# Antibody variants against the Frog virus 3 sulfhydryl oxidase 088R

An arginine projects from a target helix into a cluster of acidic side chains on the starting antibody Fv. The target is the ERV/ALR domain of the putative FAD-linked sulfhydryl oxidase 088R from Frog virus 3. Every structure and binding outcome here is computed, not measured.

Target sequence: GPFGPSGFGPSMWFTMHSGAAERAIRGGYLTENEKAAWESWLRNLWVCIPCESCRRHYMGIVNAVDFGSVNTGDKVFRLTVDIHNMVNARLNKPHVTLQKAICIY

Starting Fv: VH: EVQLVQSGAEVKKPGESLKISCKGSGYSSNNKDVGWVRQMPGKGLEWMGDIELSDSDITYSEKFKVQVTISADKSISTAYLQWSSLKASDTAMYYCARDSDNNFSDLNFALPYWGQGTLVTVSS VL: DIVMTQTPLSLSVTPGQPASISCRSSQSLTYQFIKPFLHWYLQKPGQSPQLLIYKVSNRASGVPDRFSGSGSGTDFTLKISRVEAEDVGVYYCSQYKNRPYTFGQGTKVEIK

Backbone model:
Amino acid sequence: GPFGPSGFGPSMWFTMHSGAAERAIRGGYLTENEKAAWESWLRNLWVCIPCESCRRHYMGIVNAVDFGSVNTGDKVFRLTVDIHNMVNARLNKPHVTLQKAICIY
Amino acid sequence: EVQLVQSGAEVKKPGESLKISCKGSGYSSNNKDVGWVRQMPGKGLEWMGDIELSDSDITYSEKFKVQVTISADKSISTAYLQWSSLKASDTAMYYCARDSDNNFSDLNFALPYWGQGTLVTVSS
Amino acid sequence: DIVMTQTPLSLSVTPGQPASISCRSSQSLTYQFIKPFLHWYLQKPGQSPQLLIYKVSNRASGVPDRFSGSGSGTDFTLKISRVEAEDVGVYYCSQYKNRPYTFGQGTKVEIK
Repeated sequence: GPFGPSGFGPSMWFTMHSGAAERAIRGGYLTENEKAAWESWLRNLWVCIPCESCRRHYMGIVNAVDFGSVNTGDKVFRLTVDIHNMVNARLNKPHVTLQKAICIY
Repeated sequence: EVQLVQSGAEVKKPGESLKISCKGSGYSSNNKDVGWVRQMPGKGLEWMGDIELSDSDITYSEKFKVQVTISADKSISTAYLQWSSLKASDTAMYYCARDSDNNFSDLNFALPYWGQGTLVTVSS
Repeated sequence: DIVMTQTPLSLSVTPGQPASISCRSSQSLTYQFIKPFLHWYLQKPGQSPQLLIYKVSNRASGVPDRFSGSGSGTDFTLKISRVEAEDVGVYYCSQYKNRPYTFGQGTKVEIK
């Protein structure tokens, strides 16, 4: 599928984008607990990635994220799109635009 | 200590085949990218392609796609670069380079480890 | 392909003086929340390239603090605050955002 070598199935991307999109719709600043939860979850998602190469690519991308700047629901959603697009760029797959991500997720 | 040891210099004639090697040692990690970089005499660095040892996924620069074959033997941590028919224009230094030896390293998606280079000379 | 363009291509520096090398990419290397995979390598005479700076501004192990990197988007800079004899060689910027990975043309740094 479109998420093959990344180790993420369509279900994993759907969950990530749908959750972030809902938070973005609610608006406002993330609470301290929300920031910590999003950061912890995204940083540790690699444990669920069955493909070693896919796991390595995901970890490298997340290690480069500036989580400190991600303090609103909208930014969380944009971060998930950035991660997805970076995974696809490294696998030579088409980018998912913000407009397309909003419509699908 | 991670080390990349390449096969020795080669002097060949046009039309001959050649396979050069890059053997990794240090921590046992067979799931890293090994890339090949060409440097023509007096010129800069050109990325030729890489192989992900974990799944043998090979990516070539379009320039080199039909000129060389990249392969690996995961059991001995060795990557290969091969020509079926050398040309004089293939005369160059060839380096292998490798990503981090640790999936948790801040150095992922960089080339911290380089082989010593293999000089290939193709002349009549 | 992302083209990396370095300026200058050659630089002759009096020992102890600063040096600055510019690197421009043909596409933005920046995602809003992800640090760019823009790296600098030094190839000393007769040696293999060695990683100098990774992800724009992080010094590799053993690299002196006189080396610094900066930049974003399409424009990146490597600075040497005081050039020493051991700093001679060819400096390359490189992007690891997408395959094919690409290098700049190189900047040869010499001592006057």

Binder residues carry H: (heavy) or L: (light), and target residues have no prefix. Numbering is sequential along each chain. Each design is compared with the parent, the best so far, and its substitutions are kept only where stated.

## The heavy-chain face and adjoining CDR-L1

Design 1 is H:p.Ser54Gly/H:p.Asn108Gln. H:Ser54 grazes Glu52, and H:Asn108 rests on Gly60. The variant likely binds on par with the parent. H:Gln108 adds hydrogen bonds to Asn63 and the Arg56 and Gly60 backbones, perhaps offset by bonds lost from H:Asn31 and H:Glu52.

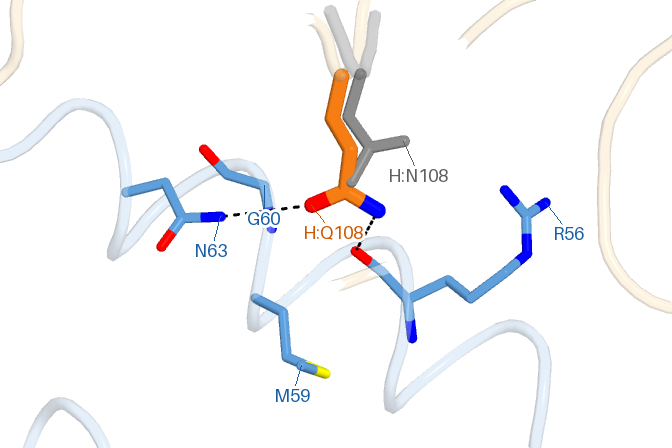
H:p.Asn108Gln (old side chain gray, new orange) beside target Arg56, Gly60 and Asn63 (blue). Here and below, any dashes link polar atoms that lie close in one sampled model; only those that persist from model to model count as bonds in the text.

Design 2 is H:p.Glu52Asn/H:p.Asn103Lys/L:p.Tyr31Arg. H:Glu52 pairs with Arg56, H:Asn103 contacts Glu52, Arg56 and Met59, and L:Tyr31 covers Asp82, Asn85 and Met86. The prediction is a loss for binding. H:Lys103 gains a salt bridge to Glu52 but approaches positive Arg55, H:Asn52 lacks the Arg56 bridge, and L:Arg31 retains only Met86. Any of these costs could be responsible.

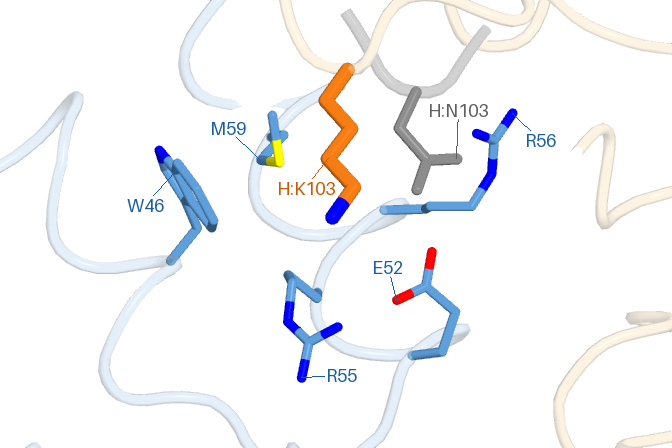
H:p.Asn103Lys near Glu52, Arg55, Arg56 and Met59.

Design 3 is H:p.Lys32Trp/L:p.Ile34Asn/L:p.Lys55Leu. Both lysines are peripheral, while L:Ile34 sits against Ala64, Asp82 and Ile83. The variant is expected to grip more loosely than the parent. L:Asn34 shifts to bond with the Ile61 and Ala64 backbones, and the other replacements find no stable partner. An amide may compensate poorly for the lost nonpolar packing.

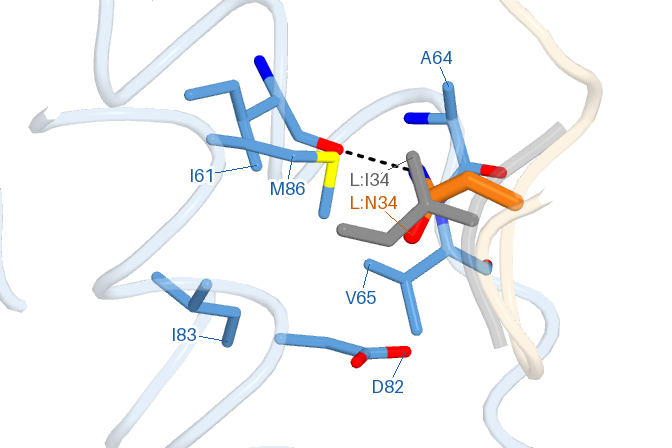
L:p.Ile34Asn among Ile61, Ala64, Ile83 and Met86.

Design 4 is H:p.Lys32Tyr/H:p.Glu52Asp. H:Lys32 brushes Arg56, and H:Glu52 engages Ser53 and Arg56. Neither variant nor parent is predicted to be the better binder. H:Asp52 preserves the hydrogen bond and salt bridge, suggesting that a shorter acid suffices, and H:Tyr32 stays peripheral.

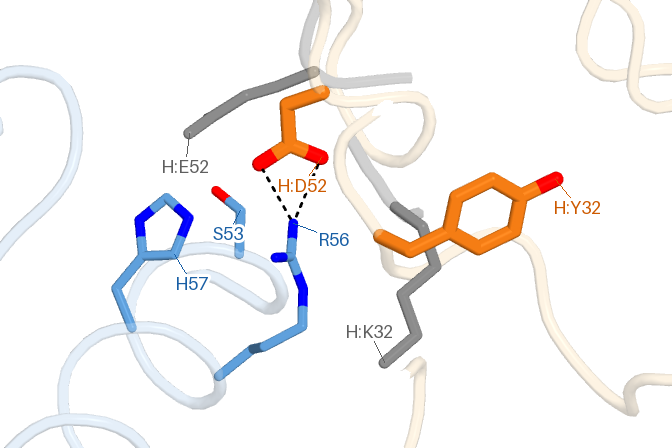
H:p.Lys32Tyr/H:p.Glu52Asp near Ser53, Arg56 and His57.

Design 5 is H:p.Phe104Ile/H:p.Phe109Leu. H:Phe104 lies against Trp46 and Met59, and H:Phe109 against His57, Gly60, Ile61 and Arg90. Binding is likely to be poorer. H:Ile104 leaves its patch, and H:Leu109 keeps only His57 and Gly60. The smaller aliphatic groups apparently cannot span what the rings cover.

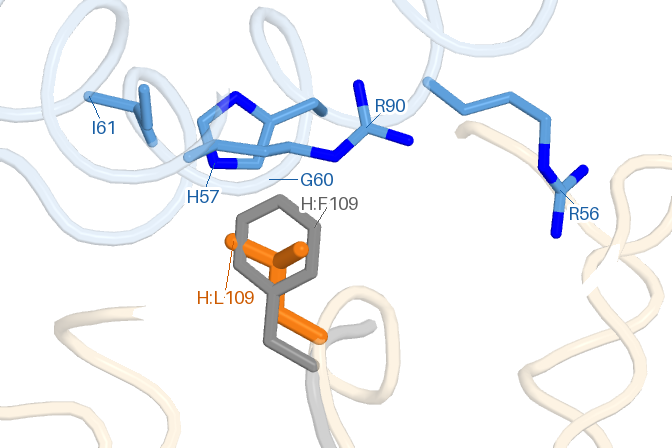
H:p.Phe109Leu among His57, Gly60, Ile61 and Arg90.

Design 6 is H:p.Asp33Glu/H:p.Ser56Gly/L:p.Thr30Ser. Of the original residues, only H:Asp33 engages the target, through a salt bridge to Arg56. Predicted binding persists about unchanged. The bridges from positions H:33 and H:52 both lapse, so Arg56 may not need all its acidic partners.

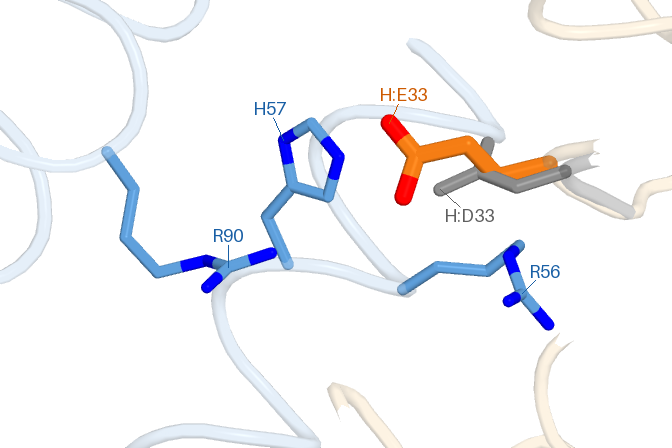
H:p.Asp33Glu near Arg56, His57 and Arg90.

## CDR-L1 and the Asp82 helix

Design 7 is L:p.Gln32Glu, at a residue whose backbone hydrogen-bonds to Asp82. The variant is likely a better binder and becomes the parent. L:Glu32 keeps that bond and adds a salt bridge to Arg78. Because the side chain hardly changes shape, charge pairing is the probable cause.

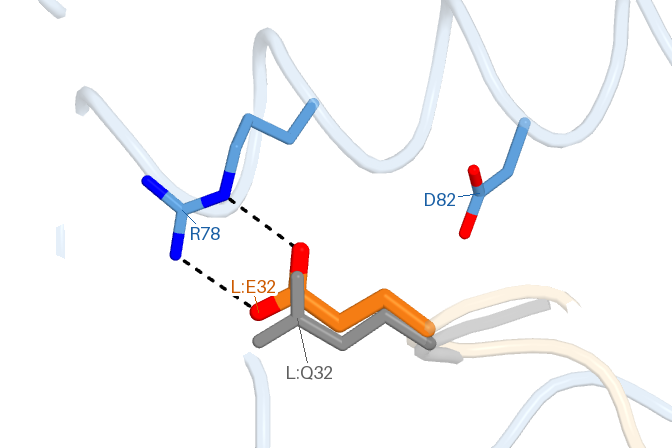
L:p.Gln32Glu beside Arg78 and Asp82.

Design 8 is L:p.Tyr31His, replacing the ring that covers Asp82, Asn85 and Met86. It counts as a predicted loss for binding. L:His31 reaches only Met86, as arginine does in design 2, so giving up the other contacts without replacement plausibly explains the cost.

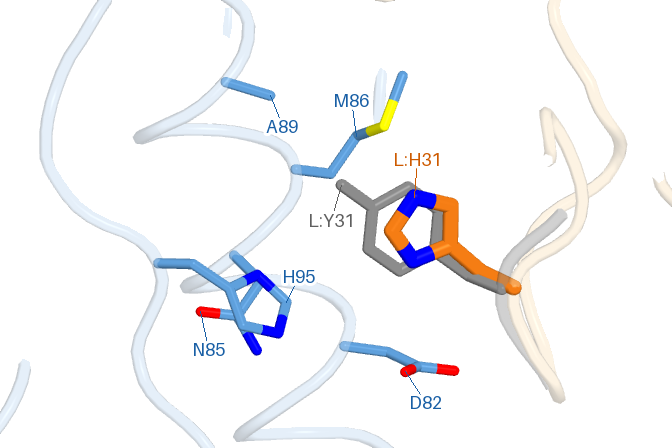
L:p.Tyr31His beside Asp82, Asn85 and Met86.

## CDR-H3, CDR-L3 and the interface rim

Design 9 is H:p.Asn103Ile/H:p.Asn108Asp/L:p.Lys97Arg. H:Asn103 lies against Arg56 and Met59, H:Asn108 against Gly60, and L:Lys97 against Met86 and Ala89. The modelled grip is looser than the parent's. H:Ile103 adds Trp46, H:Asp108 stays on Gly60, and L:Arg97 loses Ala89. These contacts do not clearly explain the decline, although an unpaired carboxylate against Gly60 could be costly.

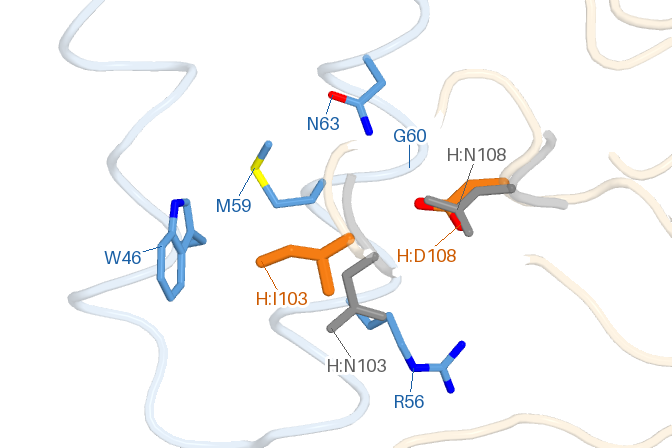
H:p.Asn103Ile/H:p.Asn108Asp near Trp46, Met59 and Gly60.

Design 10 is H:p.Asn30His/H:p.Lys32Glu/L:p.Arg99Thr. H:Asn30 has no stable partner, H:Lys32 skims Arg56, and L:Arg99 skims His57, Arg90 and Asn92. The prediction favors neither parent nor variant. None of the replacements engages the target firmly, which may explain why even a charge reversal matters little.

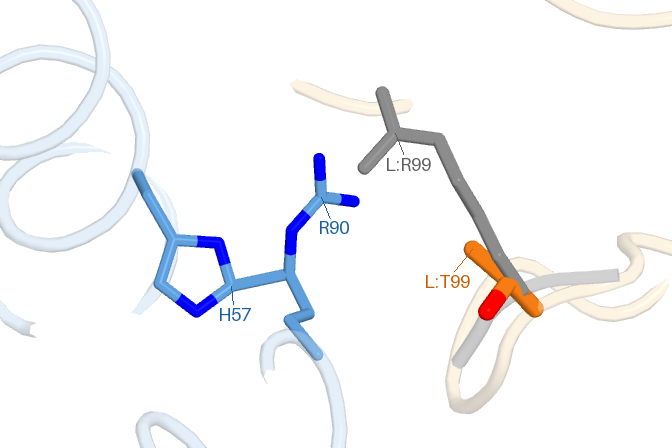
L:p.Arg99Thr near His57 and Arg90.

Design 11 is H:p.Lys32Glu/L:p.Tyr31Ser/L:p.Lys97Trp. It alters peripheral H:Lys32, the tyrosine over Asp82, Asn85 and Met86, and the lysine on Met86 and Ala89. Binding is likely to be comparable. L:Ser31 hydrogen-bonds to Asp82, a partner that histidine and arginine both lose, and L:Trp97 rests on Met86. Either could compensate for the missing tyrosine.

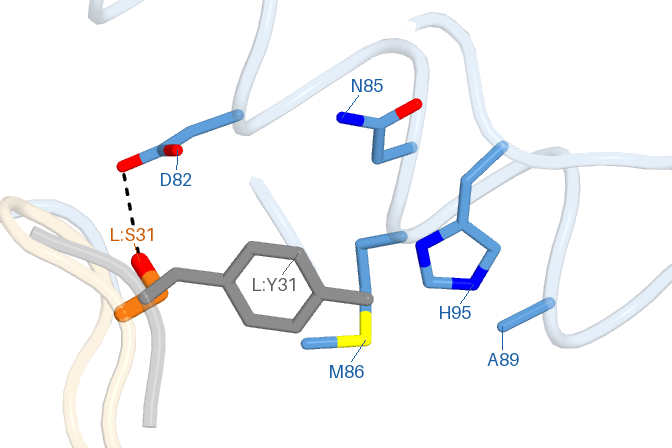
L:p.Tyr31Ser beside Asp82, Asn85 and Met86.

Design 12 is L:p.Lys97Arg/L:p.Arg99Glu. L:Lys97 contacts Met86 and Ala89, while L:Arg99 lies loosely near Arg90. Affinity is expected to hold steady. L:Arg97 trades its packing for a hydrogen bond to His95, perhaps an even exchange, and L:Glu99 forms no salt bridge with Arg90.

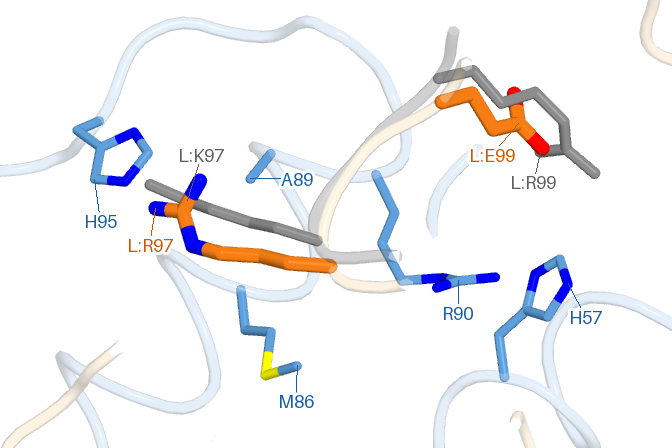
L:p.Lys97Arg/L:p.Arg99Glu near Met86, Arg90 and His95.

Design 13 is H:p.Asn103Met/L:p.Arg99Pro. H:Asn103 rests on Arg56 and Met59, and L:Arg99 makes only glancing contacts. The variant is likely a better binder, and both substitutions join the parent. H:Met103 extends the packing to Trp46 and Arg55, while L:Pro99 settles against Arg90. A flexible, uncharged chain may suit H:103 better than lysine or branched isoleucine, but neither substitution is tested alone.

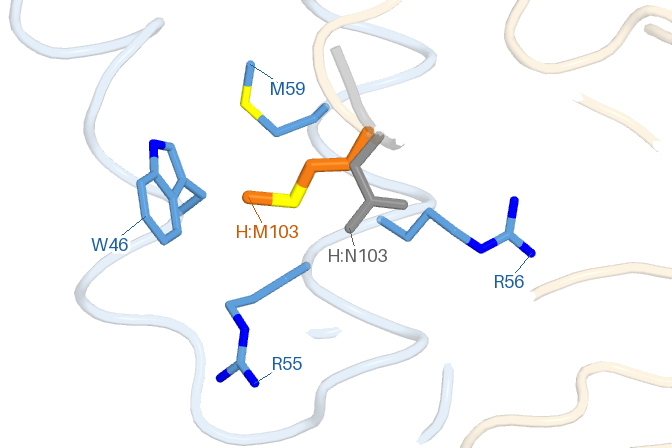
H:p.Asn103Met among Trp46, Arg55, Arg56 and Met59.

Design 14 is H:p.Lys32Tyr/H:p.Asn108Gln. In this parent, H:Lys32 grazes Arg56, and H:Asn108 grazes Gly60 and Asn63. The pair is predicted to be neutral for binding. H:Gln108 hydrogen-bonds to Arg56, but H:Phe104 loses Met59 and H:Phe109 loses Arg90, possibly cancelling the gain.

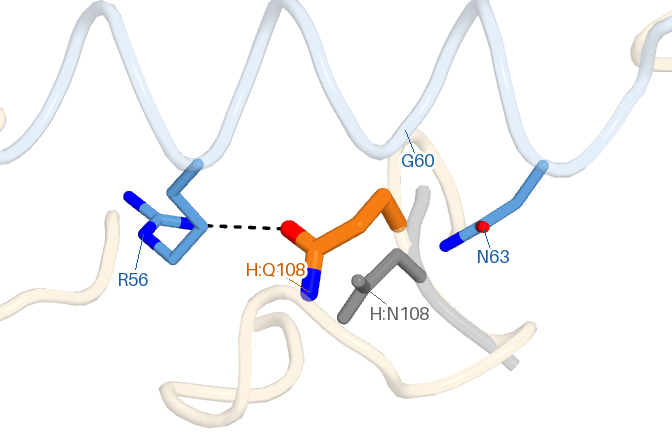
H:p.Asn108Gln beside Arg56, Gly60 and Asn63.

## The Leu79 pocket and the surface around Gly60

Design 15 is L:p.Phe33Arg/L:p.Lys97Ile/L:p.Asn98Asp. L:Phe33 nestles among Val70, Lys75, Arg78 and Leu79, L:Lys97 now only brushes Met86 and Arg90, and L:Asn98 contacts Ala89. The variant is expected to hold the target more loosely. L:Arg33 loses Arg78 and Leu79 and brings its charge close to Lys75, while the other replacements make little contact. Lost ring packing and charge repulsion probably contribute.

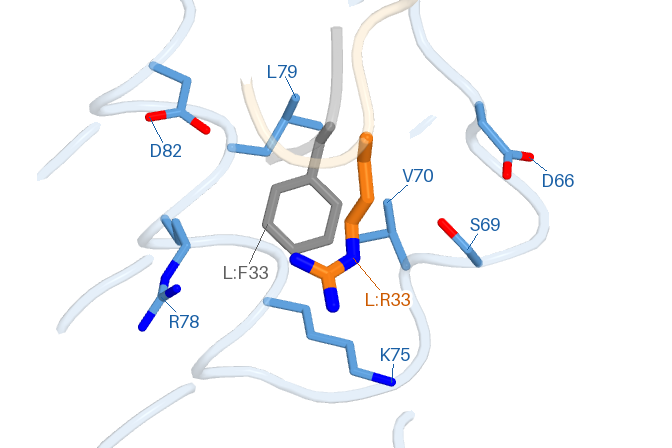
L:p.Phe33Arg among Val70, Lys75, Arg78 and Leu79.

Design 16 is H:p.Phe109Asn/L:p.Lys35Tyr. H:Phe109 spans His57, Gly60, Ile61 and Arg90, and L:Lys35 contacts Ala64. Of the two designs, the parent is the better predicted binder. H:Asn109 retains only Arg90, while L:Tyr35 keeps the backbone bond to Ala64 and leans on Asp66. As in design 5, removing the H:109 ring is a plausible cause.

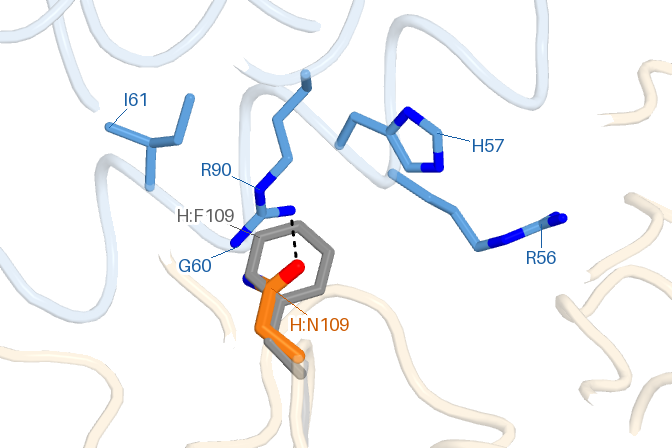
H:p.Phe109Asn among His57, Gly60, Ile61 and Arg90.

## The heavy-chain loops around Arg56

Design 17 is H:p.Asp33Gln/H:p.Glu52His/H:p.Phe109Trp. Both acids pair with Arg56, and H:Phe109 reaches from His57 to Arg90. Binding is likely to be slightly better, and this design becomes the parent. H:Trp109 keeps the phenylalanine's partners, H:Gln33 disengages, and H:His52 and H:Ser54 hydrogen-bond to Arg56. The small gain could reflect the broader ring or the rearrangement around Arg56.

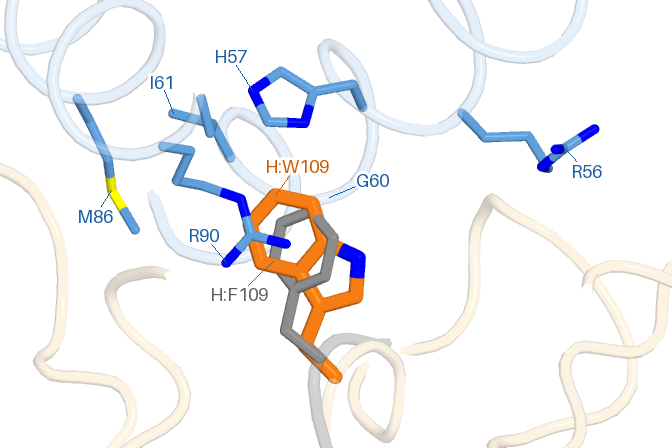
H:p.Phe109Trp among His57, Gly60, Ile61 and Arg90.

Design 18 is H:p.Asp55Gln. H:Asp55 now forms a salt bridge with Arg56 while lying close to negative Glu52. Binding is predicted to weaken. H:Gln55 rests on Glu52 and Ser53 without the bridge, and H:His52 and H:Ser54 also release Arg56. Attraction to the arginine apparently outweighs repulsion from Glu52.

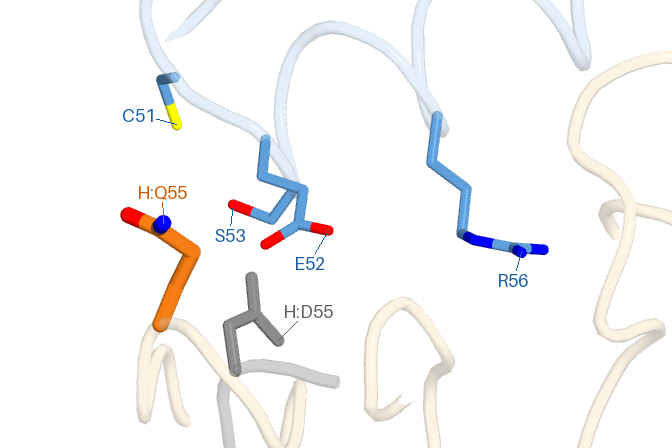
H:p.Asp55Gln near Glu52, Ser53 and Arg56.

## The whole interface

Design 17 is the best overall, with predicted binding far better than that of the starting Fv. It carries H:p.Asp33Gln/H:p.Glu52His/H:p.Asn103Met/H:p.Phe109Trp and L:p.Gln32Glu/L:p.Arg99Pro.

Final Fv: VH: EVQLVQSGAEVKKPGESLKISCKGSGYSSNNKQVGWVRQMPGKGLEWMGDIHLSDSDITYSEKFKVQVTISADKSISTAYLQWSSLKASDTAMYYCARDSDNMFSDLNWALPYWGQGTLVTVSS VL: DIVMTQTPLSLSVTPGQPASISCRSSQSLTYEFIKPFLHWYLQKPGQSPQLLIYKVSNRASGVPDRFSGSGSGTDFTLKISRVEAEDVGVYYCSQYKNPPYTFGQGTKVEIK

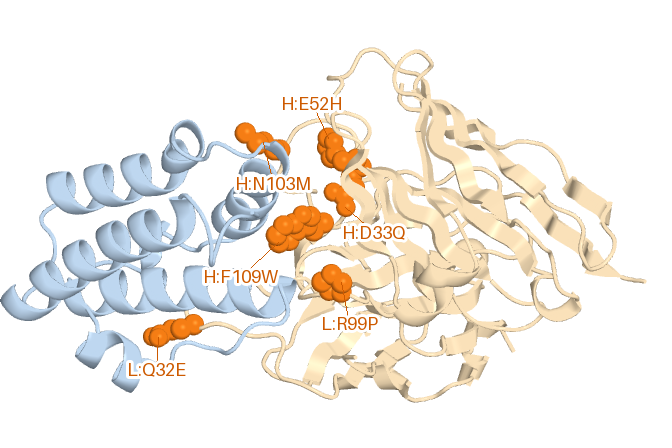
The final complex, with the target pale blue, the binder pale orange and side chains that differ from the start as orange spheres.

On the light chain, the predictions most directly favor an acid at L:32 facing Arg78 and tyrosine over histidine at L:31, where contact with Asp82 appears to matter. Combined substitutions also support phenylalanine at L:33 against Val70 and Leu79, and nonpolar isoleucine at L:34 against Ile83.

On the heavy chain, they favor an acid at H:55 to hold Arg56 in the final arrangement. With less certainty, they favor aromatic rings at H:104 and H:109, and methionine at H:103 over Trp46 and Met59, together with proline at L:99. Positions H:32 and L:97 tolerate varied chemistry. The predictions argue against shrinking the CDR-H3 rings, putting polar groups at nonpolar contacts, and placing positive charge beside Arg55 or Lys75.